Scientist: The target is a bacterial acylphosphatase: MVENIKTYKVLLSGRVQGVGFRYFAESVAGKYSVKGYVKNTPVGKVEILCQGEEEEVVAFMDEVRKGPAFSVITGMVNQEVLDNKIYNSFEIKY

The starting nanobody, numbered sequentially, is: QVQLVESGGGLVQAGGSLRLSCAASGFTVSNNNMYWYRQAPGKEREWVAAIYWDGGTTRYADSVKGRFTISRDNAKNTVYLQMNSLKPEDTAVYYCNVRIRTGAYDYEKYWGQGTQVTVSA

Backbone model:
């Protein structure tokens, strides 16, 4: 069996704070069994770290790109992270 | 006890169609993410399609989009892969896979034994 665990950092721009984005991201993470975190940044963006099997992480990022109701996503930057940290849950950070 | 049994493979000419079945026992298919993978001789196993527990959202590898359709029949606890417009490069052993949740963020993977699909030119 081949395990293909990938970690991505995602930065979302637009009307993404104050619209339930962190709760939305948590629910999508549970759907695809993706671990990591979501947080608001001081500069008005949303940062997500997502870790899981490649097909699940891709599904997670595709669904997150749609955003929750009342959000407006004007930018989304994805970058693979090669760090060795292992996540055991998906956390909303404050 | 979790079991997955694939069937429906065979020999078919290019351009033809086959429907694969994955009969599941020991769990409910509609409550779990279900997948098809394939492995051609001398190659690594590759993902083909997925159907997700949350209302049956589907996803496909680029190489099969528009030609293959994953579906499920909850009453028969069975997952299907309808393969149309088959090409010789679709020749492989096809495997059904389930990821059964064991926690909020954890799962165990189970595989079937596979069914051979051979597409002749």
């Amino acid at each position: 069996m081949v395990e293909n665990i990938k970690t991505y950092k995602v930065l979302l721009s637009g009307r993404v704070q104050g619209v339930g984005f962190r709760y939305f991201a948590e629910s999508v993470a549970g759907k695809y069994s993706v671990k990591g975190y979501v947080k608001n940044t001081p500069v008005g963006k949303v940062e997500i770290l997502c870790q899981g099997e490649e097909e699940e992480v891709v599904a997670f990022m595709d669904e997150v790109r749609k955003g929750p109701a009342f959000s407006v996503i004007t930018g989304m930057v994805n970058q693979e992270v090669l760090d060795n940290k292992i996540y055991n849950s998906f956390e909303i950070k404050y | 006890q979790v079991q997955l049994v694939e069937s429906g493979g065979g020999l078919v000419q290019a351009g033809g169609s086959l429907r694969l079945s994955c009969a599941a026992s020991g769990f409910t298919v509609s409550n779990n993410n279900m997948y098809w993978y394939r492995q051609a001789p001398g190659k690594e196993r590759e993902w083909v399609a997925a159907i997700y527990w949350d209302g049956g959202t589907t996803r496909y590898a680029d190489s099969v989009k528009g030609r293959f359709t994953i579906s499920r029949d909850n009453a028969k606890n069975t997952v299907y892969l309808q393969m149309n417009s088959l090409k010789p490069e679709d020749t492989a052993v096809y495997y059904c896979n389930v990821r059964i949740r064991t926690g909020a963020y954890d799962y165990e993977k189970y595989w079937g034994q596979g069914t051979q699909v051979t597409v002749s030119a």

All structures and binding effects here come from computer modelling, not measurement.

What does R99→K/Y105→E do? In the binder's CDR3, R99 forms salt bridges with target E53, E55 and E56, while Y105 lies against target K35, S89 and F90.

Colleague: It brings a large predicted loss, with no reliable binding pose. Lysine keeps the positive charge, so I suspect the missing aromatic ring, though the mutations aren't separated.

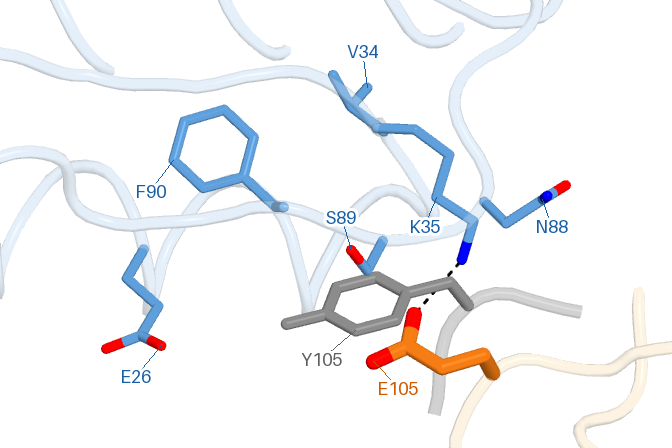
Y105→E near target K35, S89 and F90, with the old side chain gray, the new one orange and target residues blue. The close-ups each come from a single predicted structure, whose polar contacts are dashed; only those that persist from model to model count as bonds in the text.

Scientist: And Y35→T/Y52→N? Binder Y35, in CDR1, hydrogen-bonds to target E56, and Y52, in CDR2, rests on target Y32.

Colleague: Predicted binding is greatly reduced, and the placement is uncertain. Both replacements are smaller and may leave gaps, but either could be responsible.

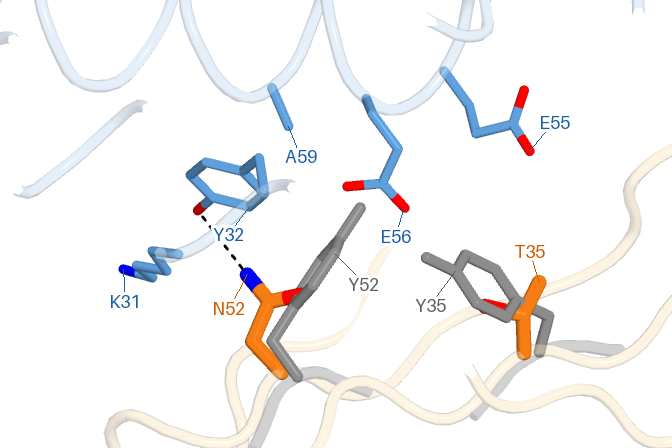
Y35→T/Y52→N near target Y32 and E56.

Scientist: What about D54→W/R99→K? D54, in CDR2, pairs with target K31 but sits near the like-charged E63. R99 holds the target's glutamate cluster.

Colleague: That gives a predicted gain and becomes the parent sequence. W54 packs against target K31 and Y32, and K99 keeps the salt bridges. Broader packing and less repulsion may explain it, though this variant can't apportion credit.

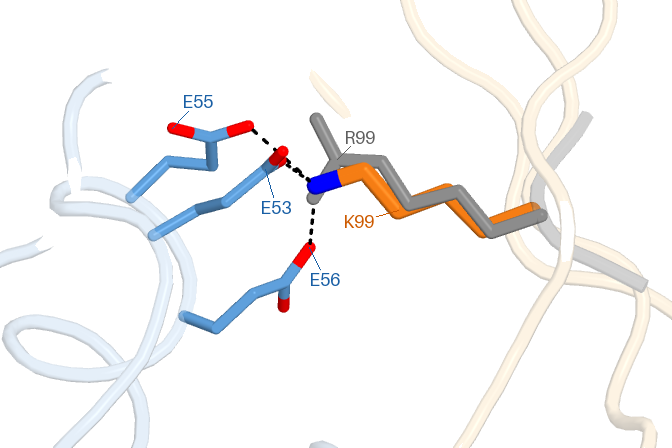
R99→K beside target E53, E55 and E56.

Scientist: How does A104→R fare? This CDR3 alanine only grazes target G30.

Colleague: Predicted binding is improved, so it is carried forward. R104 packs against G30 and forms a salt bridge with target E26, which also gains a hydrogen bond from binder Y105. The long, positive side chain apparently reaches a charge that alanine cannot.

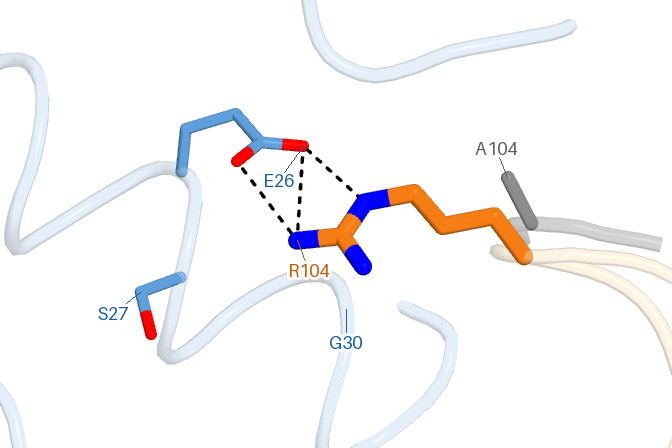
A104→R beside target E26, S27 and G30.

Scientist: Then R104→Y, replacing the arginine that contacts target E26 and G30?

Colleague: It is predicted to bind far worse. Tyrosine still covers G30, but the salt bridge is gone and binder Y105 loses contact with target A29. Bulk seems a poor substitute for charge here.

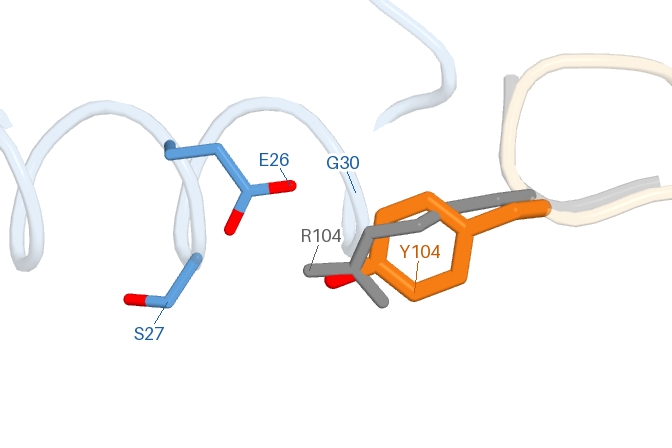
R104→Y beside target E26, S27 and G30.

Scientist: Consider R59→K/Y105→E. R59, in CDR2, pairs with target D62 and touches V58 and A59. Y105 now spans target E26, A29, G30, K35, S89 and F90.

Colleague: The pair is predicted to be very harmful, leaving no dependable pose. Glutamate at 105 would lose ring packing and might repel target E26. The separate effect of K59 is unknown.

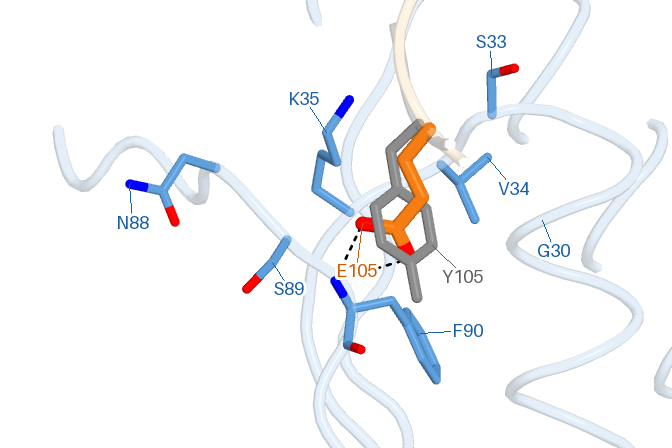
Y105→E near target G30, K35, S89 and F90.

Scientist: What of Y52→L/Y105→H, changing the binder tyrosines that contact target Y32 and the pocket around F90?

Colleague: There is a large predicted loss, and the model can't settle on an arrangement. Leucine lacks a flat ring and histidine is smaller and more polar, so both sites may fit less snugly.

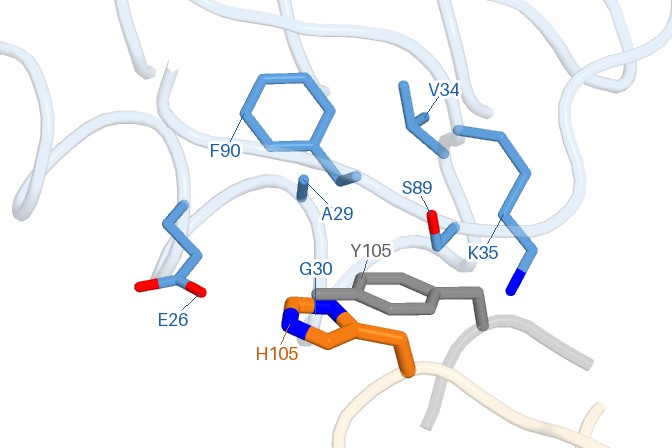
Y105→H near target E26, A29, K35 and F90.

Scientist: And Y105→R/Y107→F? Y105 fills that pocket, while Y107, also in CDR3, lies against target S33 and E53 and hydrogen-bonds to E53.

Colleague: Predicted binding falls sharply, with no trustworthy pose. Phenylalanine lacks the hydroxyl for that bond, and arginine might be repelled by target K35. Either could contribute.

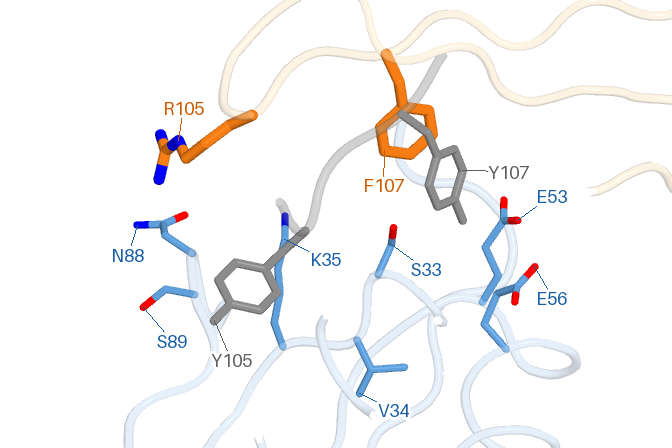
Y105→R/Y107→F overlaid on the parent's pose, near target S33, K35 and E53.

Scientist: What happens with W54→D alone? The tryptophan covers target K31 and Y32.

Colleague: The reversion is predicted to be harmful. Aspartate touches K31 but not Y32. This isolates position 54 and suggests that the large ring itself helps.

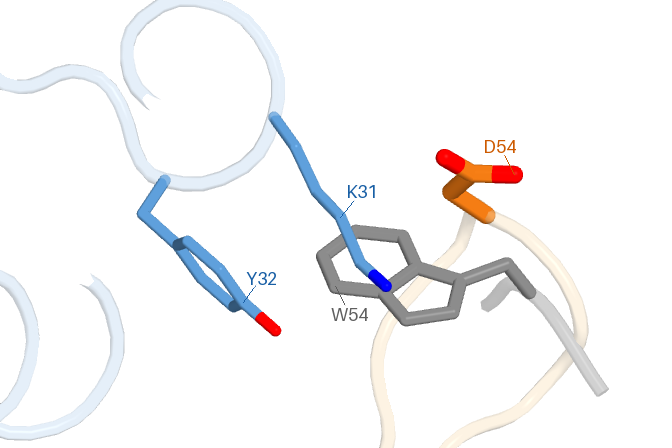
W54→D beside target K31 and Y32.

Scientist: How about Y35→V/R104→N? Y35 bonds to target E56, and R104 pairs with target E26.

Colleague: It is predicted to bind much worse, and its position is unresolved. Short, neutral asparagine cannot form the E26 salt bridge, which fits the result for R104→Y, although valine may also contribute.

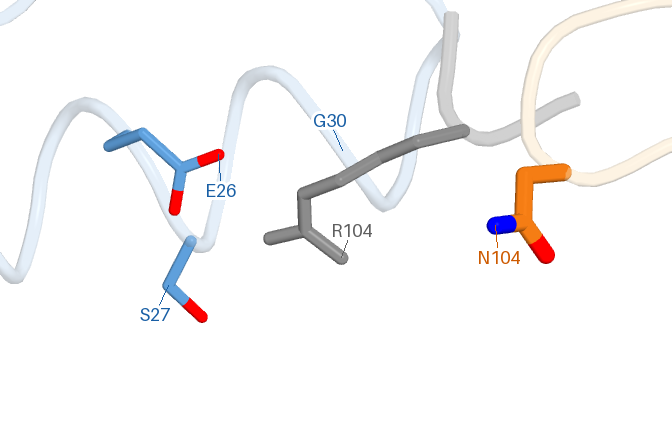
R104→N overlaid on the parent's pose, near target E26, S27 and G30.

Scientist: And Y52→S/W54→D? Both binder rings lean on target Y32, and W54 also on K31.

Colleague: The predicted loss is large. D54 forms a salt bridge with K31, but S52 only brushes that lysine, and neither reaches Y32. The drop exceeds that for W54→D alone, suggesting that Y52 matters too.

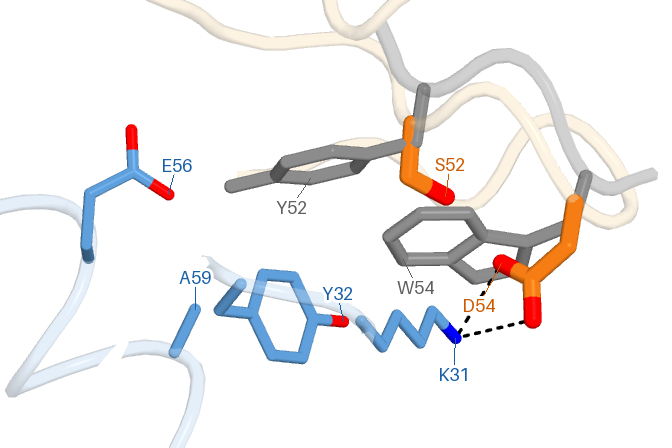
Y52→S/W54→D near target K31 and Y32.

Scientist: What does Y52→W do to the residue resting on target Y32?

Colleague: Predicted binding is reduced. Tryptophan keeps that contact, adds packing against target A59 and hydrogen-bonds to target E56. The contacts don't explain the decline.

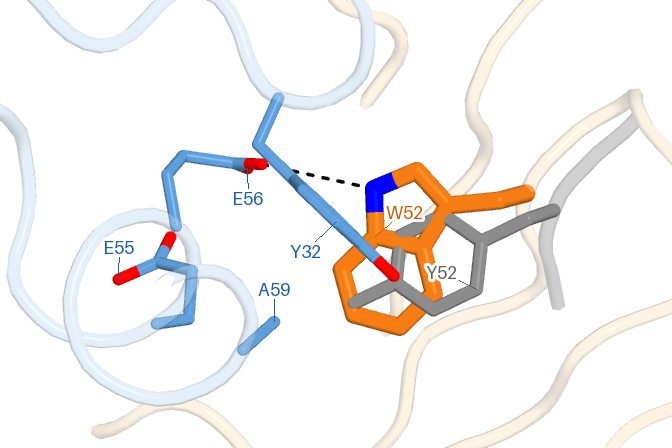
Y52→W near target Y32, E56 and A59.

Scientist: Take Y35→N/R101→K. Y35 contacts target E56, and R101, in CDR3, hydrogen-bonds to the backbone of target G30 and K31.

Colleague: Together they are predicted to be helpful, and this becomes the parent sequence. N35 has no stable target contact, but binder Y107 now packs against E56. K101 keeps the G30 bond and trades K31 for target S33. These rearrangements may improve the fit, though neither mutation can be credited alone. Y35 appears dispensable in this setting.

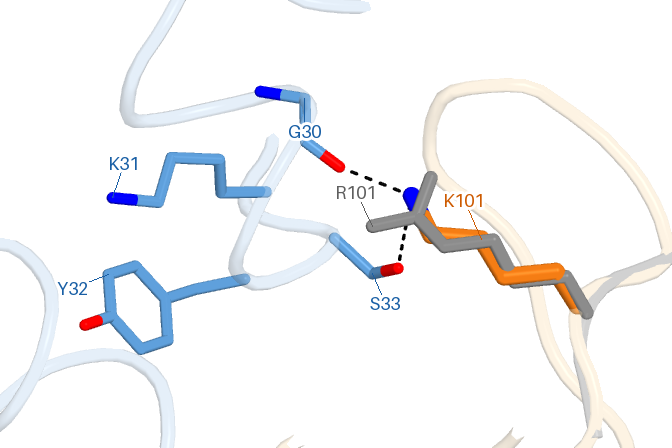
R101→K beside target G30, K31 and S33.

Scientist: What about Y105→M/K109→M? Y105 occupies the pocket by target F90, and K109, in CDR3, forms salt bridges with target E3 and E53.

Colleague: Predicted binding is severely reduced, with no convincing pose. Methionine supplies neither a ring and hydroxyl nor a positive charge, so both sites could suffer.

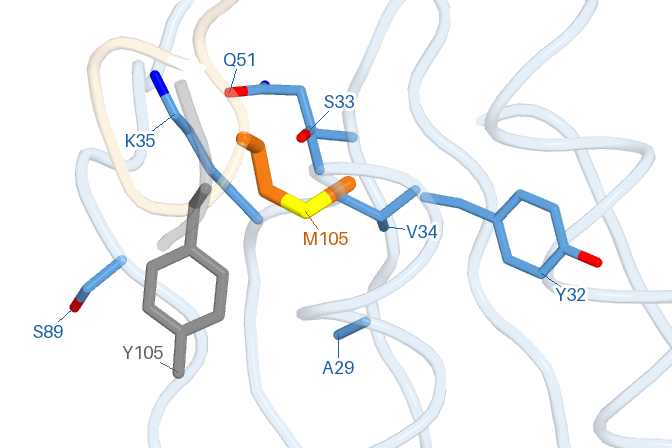
Y105→M overlaid on the parent's pose, near target A29, K35 and S89.

Scientist: And Y107→R? That tyrosine lies across target S33, E53 and E56, hydrogen-bonding to E53.

Colleague: It gives a predicted loss. Rather than pairing with the glutamates, arginine bonds to target S33 and the G30 backbone. Binder K101 loses those same bonds, and R104 loses its G30 packing, so the new side chain seems to compete with its neighbours.

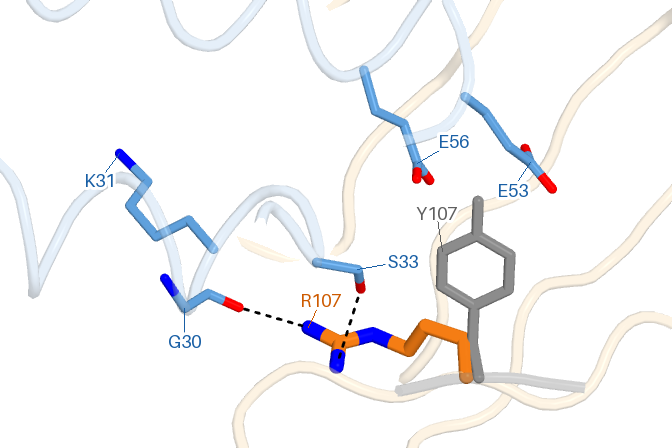
Y107→R near target G30, S33, E53 and E56.

Scientist: How does Y52→S/W54→D fare in the current parent sequence, where the rings still cover target Y32 and K31?

Colleague: Again it is predicted to bind far worse. S52 makes no lasting contact, and binder R59 loses its packing on target V58. D54 pairs with K31, which apparently cannot make up for uncovering Y32.

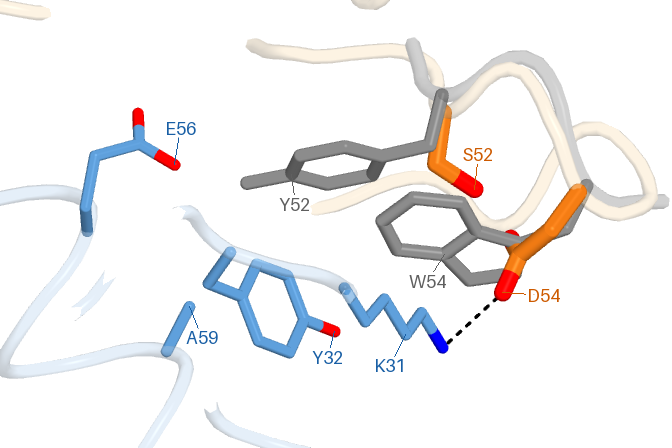
Y52→S/W54→D beside target K31 and Y32.

Scientist: Which design comes out best overall?

Colleague: The one carrying Y35→N/D54→W/R99→K/R101→K/A104→R, which is predicted to bind far better than the start, with a confidently modelled interface: QVQLVESGGGLVQAGGSLRLSCAASGFTVSNNNMNWYRQAPGKEREWVAAIYWWGGTTRYADSVKGRFTISRDNAKNTVYLQMNSLKPEDTAVYYCNVKIKTGRYDYEKYWGQGTQVTVSA

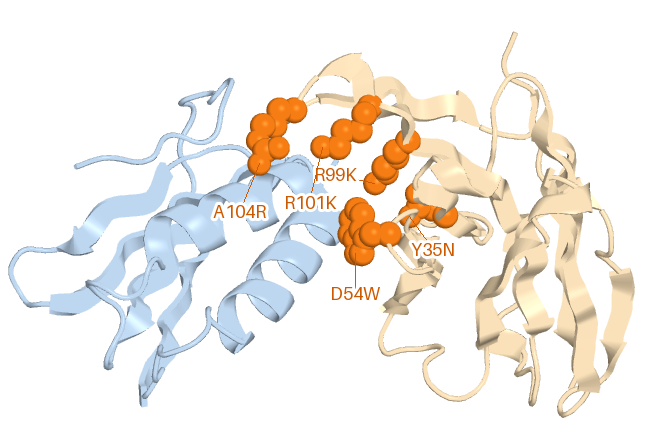
The whole final complex, with the target pale blue, the binder pale orange and side chains that differ from the start as orange spheres.

Scientist: So what does this target want from a binder?

Colleague: The predictions favor aromatic packing combined with well-placed positive charges. Single mutations support tyrosine at binder position 52 and tryptophan at 54 over target Y32 and K31, arginine at 104 reaching target E26, and tyrosine at 107 across target S33, E53 and E56. Tyrosine at 105 also looks central, since every variant replacing it loses a reliable pose, although it never changes alone.

The best model also pairs binder K99 with target E53, E55 and E56, K109 with E3 and E53, R59 with D62, and D106 with K35. Binder K101 bonds to target G30 and S33, and framework Y37 and W47 rest on E55. Their individual contributions remain untested.

The predictions argue against removing the rings at 52, 54 or 105, enlarging 52 to tryptophan, giving up the charge at 104, or putting arginine at 107, where it appears to disrupt neighbouring contacts.